# Side-chain replacements in an antibody Fv modelled against an Lrp/AsnC family regulator

The starting design was an antibody Fv of 229 residues, seated across helices and neighbouring loops of an Lrp/AsnC family transcriptional regulator from Alphaproteobacteria. All complexes were computed, and the binding outcomes drawn from them were predictions rather than measurements.

Target sequence: MPDPACPGAVERNFVQLDKRDLKILHELQADNTITYRELANRVALSPSACVARVKQLEDQGYILGYHAAIAIERVRPTFVMVAEVSMASHVPDDLAQFDALLISMPEVIEVLRVNGPFDYIVKFLLSDVREWQGFAHRLLAPQNRVEKMVSHVVMQELKPFRGYPIPQR

Starting design: VH: EVQLVQSGAEVKKPGASVKVSCKASGYTSNTLRMHWVRQAPGQGLEWIGGITTTIGSTIYRRKFQGRVTMTADTSTSTVYMELSSLRSEDTAVYYCARQSLTILDYWGQGTLVTVSS VL: DVQVTQSPSSLSASVGDRVTITCRSSQSLQNSRGYNLLSWYLHKPGKAPQLLIYEASIRASGVPDRFSGSGSGTDFTLTISSLQPEDFATYYCMQIFSPPLTFGQGTKVEIK

In silico complex, binder last:
Amino acid sequence: MPDPACPGAVERNFVQLDKRDLKILHELQADNTITYRELANRVALSPSACVARVKQLEDQGYILGYHAAIAIERVRPTFVMVAEVSMASHVPDDLAQFDALLISMPEVIEVLRVNGPFDYIVKFLLSDVREWQGFAHRLLAPQNRVEKMVSHVVMQELKPFRGYPIPQR
Amino acid sequence: EVQLVQSGAEVKKPGASVKVSCKASGYTSNTLRMHWVRQAPGQGLEWIGGITTTIGSTIYRRKFQGRVTMTADTSTSTVYMELSSLRSEDTAVYYCARQSLTILDYWGQGTLVTVSS
Amino acid sequence: DVQVTQSPSSLSASVGDRVTITCRSSQSLQNSRGYNLLSWYLHKPGKAPQLLIYEASIRASGVPDRFSGSGSGTDFTLTISSLQPEDFATYYCMQIFSPPLTFGQGTKVEIK
Repeated sequence: MPDPACPGAVERNFVQLDKRDLKILHELQADNTITYRELANRVALSPSACVARVKQLEDQGYILGYHAAIAIERVRPTFVMVAEVSMASHVPDDLAQFDALLISMPEVIEVLRVNGPFDYIVKFLLSDVREWQGFAHRLLAPQNRVEKMVSHVVMQELKPFRGYPIPQR
Repeated sequence: EVQLVQSGAEVKKPGASVKVSCKASGYTSNTLRMHWVRQAPGQGLEWIGGITTTIGSTIYRRKFQGRVTMTADTSTSTVYMELSSLRSEDTAVYYCARQSLTILDYWGQGTLVTVSS
Repeated sequence: DVQVTQSPSSLSASVGDRVTITCRSSQSLQNSRGYNLLSWYLHKPGKAPQLLIYEASIRASGVPDRFSGSGSGTDFTLTISSLQPEDFATYYCMQIFSPPLTFGQGTKVEIK
């Protein structure tokens, strides 16, 4: 098993996916309302073979869920912020506590633990700058042991996440 | 070999609540979309509601709205259904089932809930 | 809500008989691509429901050839070509086109 190079990464069992499995993942990422009959036609399998493969992909955690892509700016006021966070303490318990805090916040839509000059990149979806100020004060509370936080207003999302490039062949 | 294993039979008095669990076992790490279906004695199958486990979004059949709560713990691959204000007509076998696209592919073994005075 | 209604509610038959059960939906179960989102389940006392047919006509894995499904739109049929002793059970159609998911009232197939 290759060991991930990043701190905090978990070791996972690797399962060899064949080209049909990869095509199924591609189709489901593009259209999760597809029927088994149509999926079978697209990937050149019987419907029963597609059922078995999709269930296995779900069972083994290759498919984590199904989601609509939402034009959130048409639904609510949006103010998107990206923060670089440096911690004053790298004691495992303190980091785990801060991880849990960030994960619990619905306004936090993405959290990455990174190497380099800071420890986290955090993406927030908020309504306005006043809400950001309140959130920043909460994150900077002394008990959280944040040393520094550098924030960036997202001016434009040029290429939103629309799915992963799935290898084909 | 995924199995959905449900909690054991329960006997309850009218007005009480019951909480039934459904745990995915085997090598699956998520429950995706889960449904609850019941069968009262002498009756047919009746859908109660469903939950999209990754976001906790629920849809309940109207007659259960206000009395049923479905929750999920994705870290343990477990979903729960709680039914409150129990009546004798809630006596039934309760099943959980996992949806995969257009089918309910795995079913729990069923949990008998008996409501009697 | 989409309602599905089965006919008959019960029937008596002998081993070897051909059995036909119908399911009628209050609205079309065809999605925008023309596929019918109706399933058939078998249910025996003390056991979980078992999928027989999905997407109106596709036999689930391990289901014998004597089971077949047909129909489209609002009218669907389950056929057992030659009834076997293990087929005495209650059969349900279910629509997965639109929540709430709804089952037919069931058809109990009993030995004559």

Binder residues are labelled VH or VL and numbered sequentially along each chain, without an antibody numbering scheme. The third VH loop lay at the centre of the interface, where VH Ser100, Leu101 and Ile103 joined VL Tyr54 and Glu55 around target Tyr36. On one side, VH Arg98 formed salt bridges with target Glu58 and Asp59. On the other, the first and second VL loops covered target Thr35, Arg37 and Glu38. Each trial was compared with the working design, meaning the best design up to that point.

## Trial 1: VH p.Tyr27Arg

VH p.Tyr27Arg left the modelled interaction about as strong as before. The tyrosine, in the first VH loop, had rested against target Gln60, whereas arginine only grazed target Asp59 and Gln60. A positive charge near the aspartate produced no salt bridge, and the replacement was not kept.

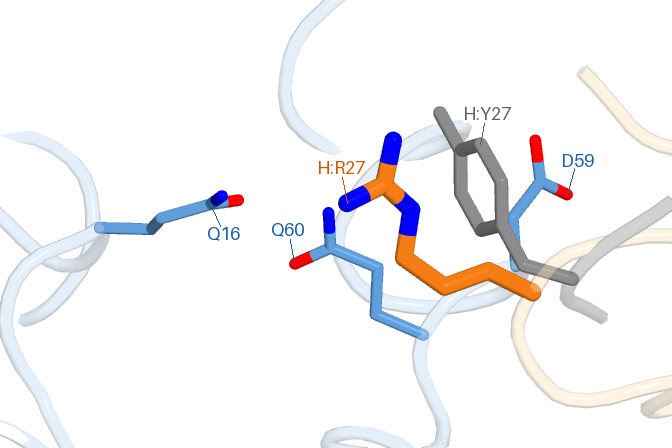
VH p.Tyr27Arg beside target Gln16, Asp59 and Gln60, with the old side chain in gray, the new one in orange and target residues in blue. These views use one predicted model apiece and draw its polar contacts as dashes; some don't hold up in repeat predictions, and the text doesn't count them.

## Trial 2: VH p.Ser100Arg

With VH p.Ser100Arg, the Fv was less likely to bind, by the model. Serine had hydrogen-bonded to target Tyr36 and Glu58, and its backbone had also bonded to that tyrosine. The variant could not be placed reliably. Arginine might have complemented the glutamate in charge, but was probably too long for a site that suited a small hydroxyl side chain.

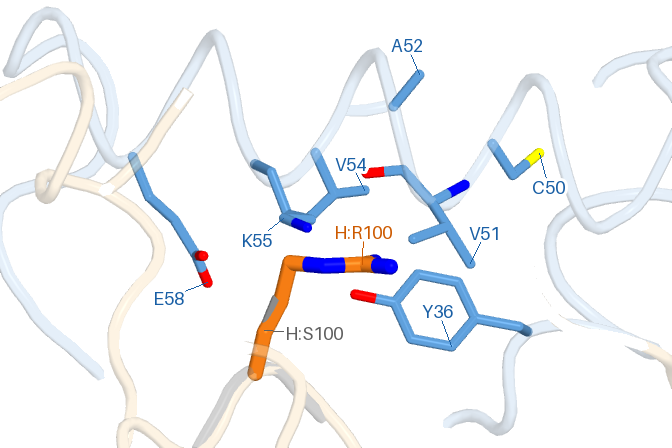
VH p.Ser100Arg, laid onto the earlier design's pose, near target Tyr36, Val51, Val54, Lys55 and Glu58.

## Trial 3: VH p.Ile103Val

The modelled interaction got weaker with VH p.Ile103Val. Isoleucine had pressed against target Tyr36, and no dependable pose emerged for the variant. Valine is shorter by one carbon, so it may have left the aromatic ring less well covered.

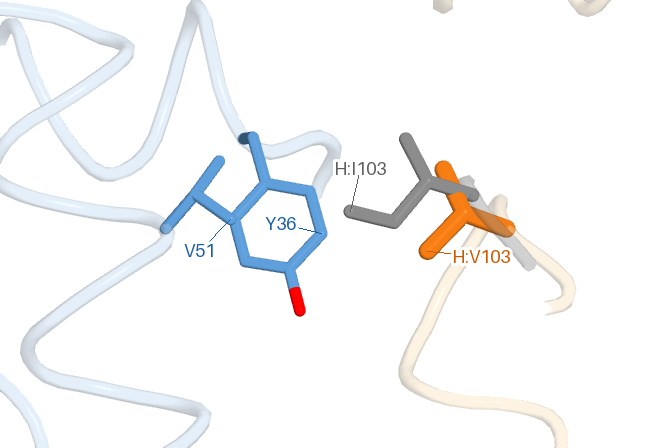
VH p.Ile103Val next to target Tyr36 and Val51.

## Trial 4: VH p.Arg98His and VH p.Ser100Trp

Combining VH p.Arg98His with VH p.Ser100Trp weakened the modelled interaction. The original residues had supplied salt bridges to target Glu58 and Asp59 and hydrogen bonds to target Tyr36 and Glu58; the variant's placement was uncertain. Histidine is shorter than arginine and mostly neutral, while tryptophan is far bulkier than serine. Lost charge pairing and crowding were both plausible causes, and this trial did not separate them.

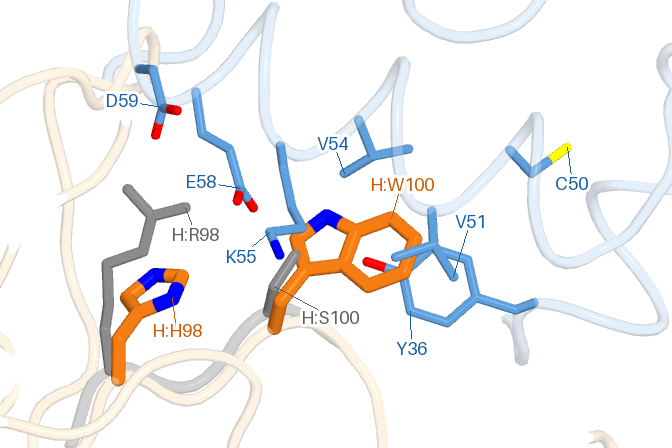
VH p.Arg98His and VH p.Ser100Trp, superimposed on the earlier design's pose, near target Tyr36, Lys55, Glu58 and Asp59.

## Trial 5: VH p.Thr28Lys and VH p.Asp105Glu

A variant carrying VH p.Thr28Lys and VH p.Asp105Glu was about as likely to bind as the working design, by the model. VH Thr28 had touched target Asp59 and hydrogen-bonded to its backbone, but lysine found no lasting partner. VH Glu105 kept the aspartate's contact with target Lys55 without its close approach to the like-charged target Glu58. Elsewhere, VH Thr54 gained a hydrogen bond to target His67. Gains and losses may have cancelled, and neither replacement was retained.

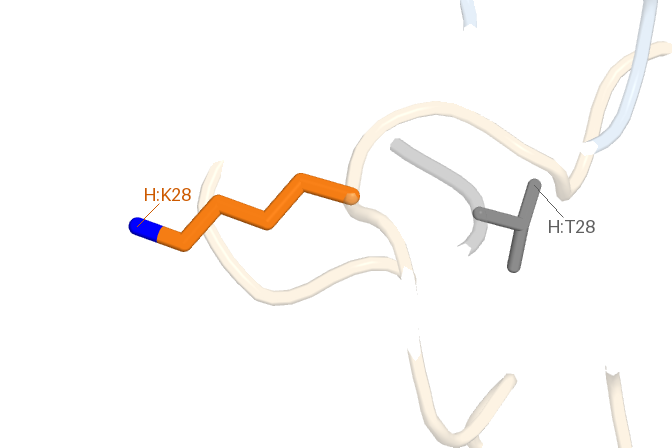
VH p.Thr28Lys, with the old binder laid onto the new pose and no target residue near enough to be drawn.

## Trial 6: VL p.Arg33Pro

VL p.Arg33Pro made little difference to the modelled interaction. In the first VL loop, arginine had formed salt bridges with target Asp31 and Glu38 while lying near the positive target Arg42. Proline only brushed target Glu38. Relief from repulsion may have offset the lost attraction, and the working design stayed as it was.

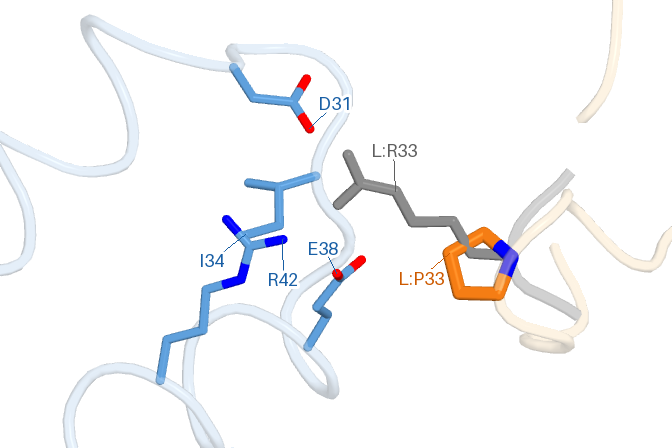
VL p.Arg33Pro with target Asp31, Ile34, Glu38 and Arg42.

## Trial 7: VH p.Ile103Leu

By the model, VH p.Ile103Leu made binding less likely. Isoleucine had lain against target Tyr36, but the leucine variant gave no trustworthy pose for comparison. Leucine has the same size with different branching. Taken with the valine result, this suggested that both the reach and the shape of isoleucine mattered.

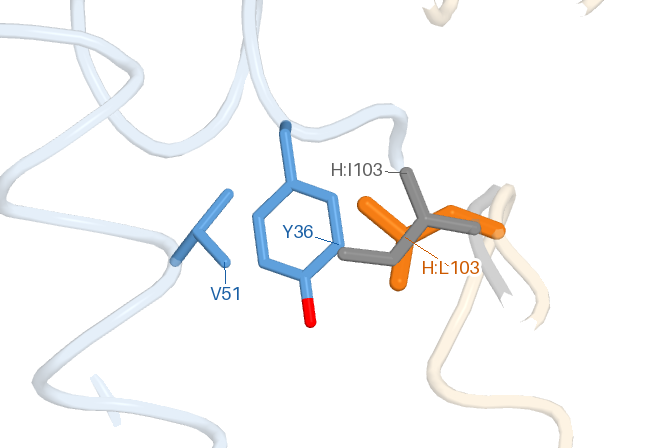
VH p.Ile103Leu next to target Tyr36 and Val51.

## Trial 8: VL p.Ile58Leu

The modelled interaction got stronger with VL p.Ile58Leu, which entered the working design. At this position in the second VL loop, both side chains lay against target Arg37 and Pro47. The differences appeared nearby: VL Tyr35 gained a hydrogen bond to target Glu38, and VL Glu55 a salt bridge to target Arg37. The altered branching may have let neighbouring polar groups settle better, although these added bonds did not persist in later models.

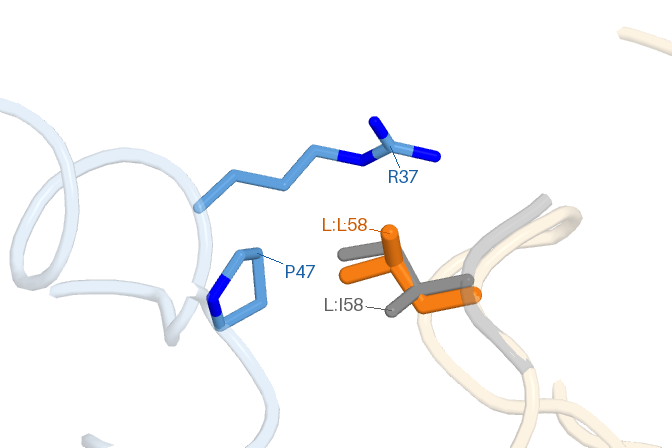
VL p.Ile58Leu against target Arg37 and Pro47.

## Trial 9: VH p.Asp105Ala

VH p.Asp105Ala made the Fv more likely to bind, by the model, and was carried forward. Aspartate and alanine both touched target Lys55, so the contacts alone did not explain the gain. In the starting design, however, the aspartate had sat close to target Glu58. Removing a negative charge there may have helped, consistent with the lack of gain when glutamate preserved that charge in the paired replacement of trial 5.

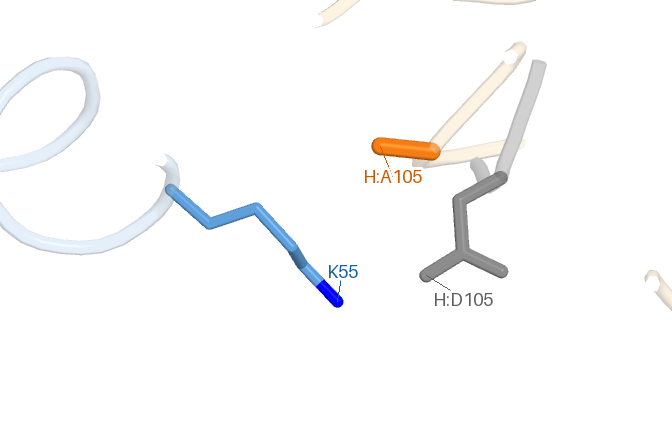
VH p.Asp105Ala beside target Lys55.

## Trial 10: VH p.Thr102Ser and VL p.Glu55Gln

Together, VH p.Thr102Ser and VL p.Glu55Gln made the modelled interaction far weaker. VH Thr102 had leaned on target Thr35. VL Glu55 had contacted target Thr35 and Tyr36 and hydrogen-bonded to the backbone of target Tyr36 and Arg37. The variant had no reliable placement. Serine lacks threonine's methyl group, and glutamine replaces a charged acceptor group with a neutral amide. Either could have loosened the hold on this segment, and their effects were not isolated.

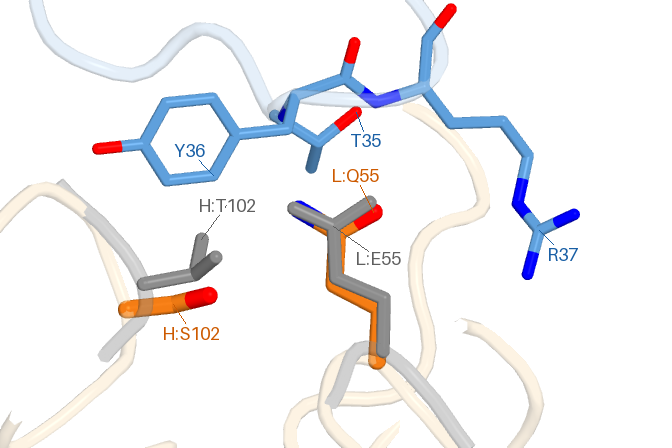
VH p.Thr102Ser and VL p.Glu55Gln, laid onto the earlier design's pose, with target Thr35, Tyr36 and Arg37.

## Trial 11: VH p.Thr52Asp

After VH p.Thr52Asp, the modelled interaction was essentially unchanged. Threonine, in the second VH loop, had made no consistent contact, and aspartate came only just within reach of target Tyr66. The position appeared peripheral, and the replacement was dropped.

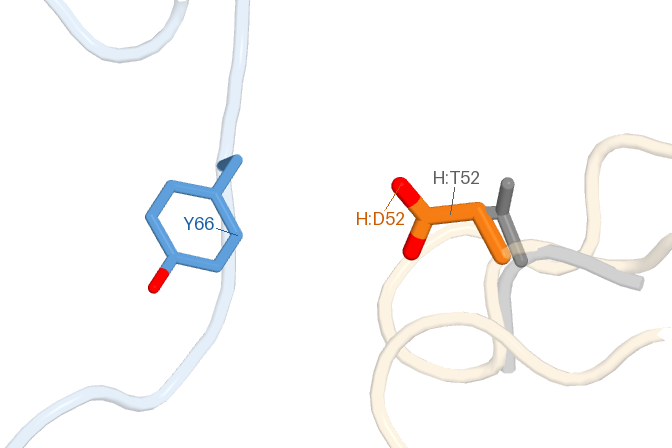
VH p.Thr52Asp near target Tyr66.

## Trial 12: VL p.Arg33Lys and VL p.Tyr35Asp

Pairing VL p.Arg33Lys with VL p.Tyr35Asp strengthened the modelled interaction, and both joined the working design. VL Tyr35 had lain across target Thr35, Arg37 and Glu38. Aspartate stayed against the first two, adding a hydrogen bond to the threonine and a salt bridge to the arginine. VL Lys33 lost its predecessor's salt bridge to target Asp31 and remained near the like-charged target Arg42. The new polar bonds offered a plausible explanation, but neither replacement was tested alone, so the gain belonged to the pair.

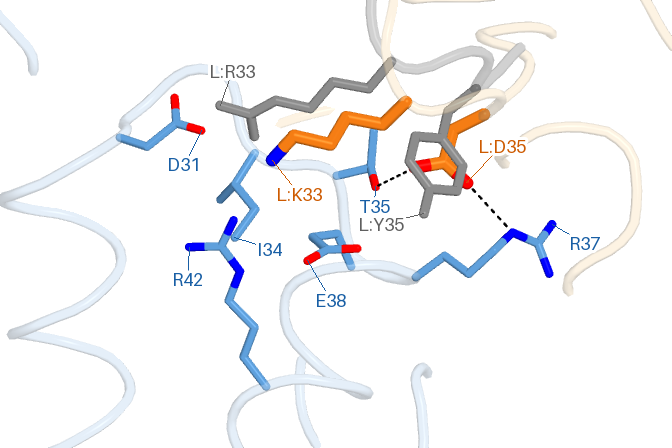
VL p.Arg33Lys and VL p.Tyr35Asp among target Asp31, Thr35, Arg37, Glu38 and Arg42.

## Trial 13: VH p.Leu101Tyr

Binding became far less likely, by the model, with VH p.Leu101Tyr. Leucine had nestled among target Leu28, Tyr36, Val54 and Tyr66, a largely hydrophobic group. Tyrosine reached further, touching target Asn32, Ile34 and Thr35 and hydrogen-bonding to the backbone of the first two, while its own backbone bonded to target Glu58. However, it lost contact with target Val54, and VH Thr102 came away from target Thr35. The larger ring probably disturbed the seating of the loop at a cost that the added bonds could not repay.

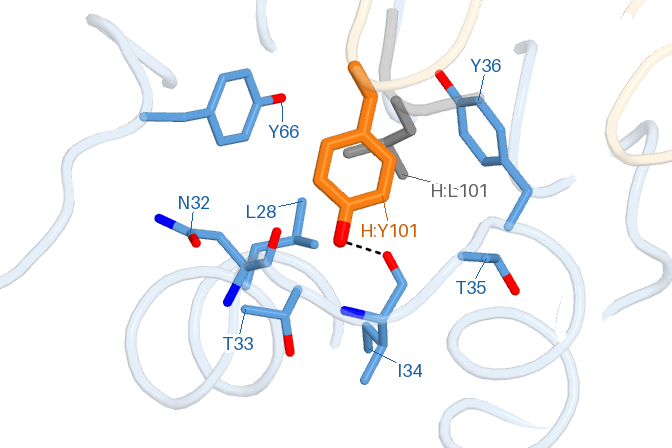
VH p.Leu101Tyr among target Leu28, Asn32, Ile34, Thr35, Tyr36 and Tyr66.

## Trial 14: VH p.Thr28Gln and VH p.Arg98Thr

The combination of VH p.Thr28Gln and VH p.Arg98Thr gave a weaker modelled interaction. VH Thr28 had touched target Asp59, and VH Arg98 had paired with target Glu58 and Asp59. Neither new residue kept a stable contact. Loss of the salt bridges seemed a likely contributor, since trial 4 also removed this arginine and fared worse, but neither trial changed it alone.

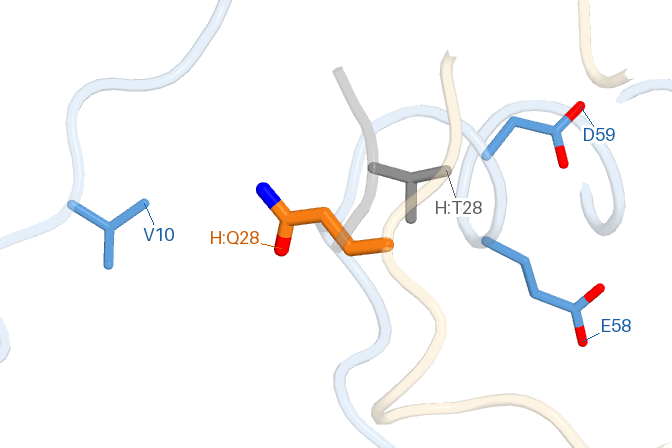
VH p.Thr28Gln with target Val10, Glu58 and Asp59.

## Trial 15: VL p.Tyr54Ser

VL p.Tyr54Ser left the Fv less likely to bind, by the model. This framework tyrosine had rested on target Tyr36 and Val51, whereas serine made no sustained contact. The ring apparently supplied useful nonpolar surface despite lying outside the binding loops.

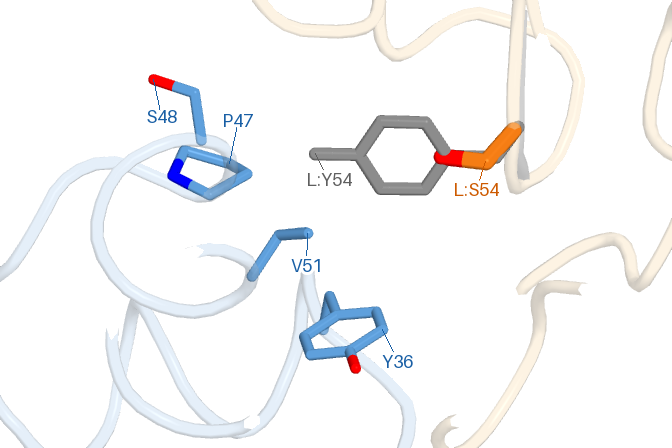
VL p.Tyr54Ser near target Tyr36, Pro47, Ser48 and Val51.

## Trial 16: VL p.Asn31Asp

The modelled interaction held roughly steady with VL p.Asn31Asp. Asparagine and aspartate alike only skimmed target Thr35 from the first VL loop. The added charge found no partner, and the replacement was not adopted.

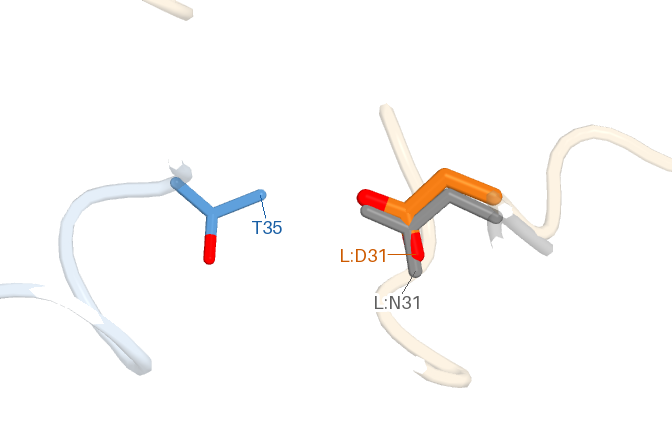
VL p.Asn31Asp beside target Thr35.

## The design with VH p.Asp105Ala and VL p.Arg33Lys, p.Tyr35Asp and p.Ile58Leu

The best design overall was that of trial 12, which included the replacements from trials 8 and 9. Its interface was predicted with confidence, and its modelled interaction was far stronger than that of the starting design.

Final design: VH: EVQLVQSGAEVKKPGASVKVSCKASGYTSNTLRMHWVRQAPGQGLEWIGGITTTIGSTIYRRKFQGRVTMTADTSTSTVYMELSSLRSEDTAVYYCARQSLTILAYWGQGTLVTVSS VL: DVQVTQSPSSLSASVGDRVTITCRSSQSLQNSKGDNLLSWYLHKPGKAPQLLIYEASLRASGVPDRFSGSGSGTDFTLTISSLQPEDFATYYCMQIFSPPLTFGQGTKVEIK

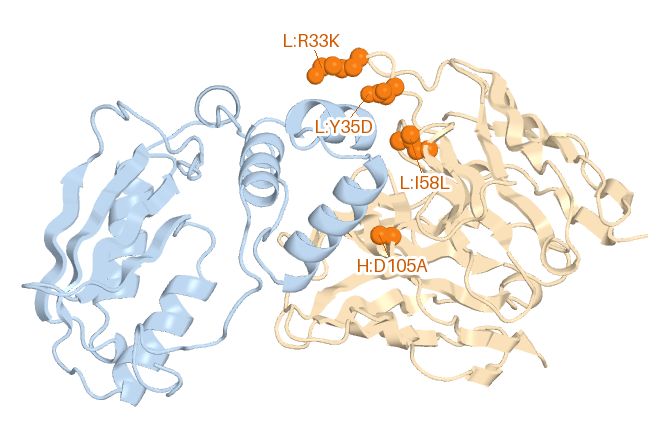
The whole final complex, with the target in pale blue, the binder in pale orange and side chains that differ from the start as orange spheres.

## What the predictions favoured against this target

The predictions favoured a close fit around target Tyr36: a small hydrogen-bonding serine at VH 100, leucine at VH 101, isoleucine at VH 103 and an aromatic ring at VL 54. Along target Thr35 to Arg37, the preferred design offered threonine at VH 102, acidic side chains at VL 35 and 55, and leucine at VL 58. Near target Glu58 and Asp59, it had a positive arginine at VH 98 and a small, neutral alanine at VH 105. The evidence for VH 98, VH 102, VL 35 and VL 55 came only from paired replacements.

The changes to avoid, by the model, were bulky residues at VH 100 or 101, even conservative swaps at VH 103, loss of the ring at VL 54, and combinations that removed the charge at VH 98 or VL 55. New charges at the margins, at VH 27, VH 52 and VL 31, were tolerated but brought no predicted benefit.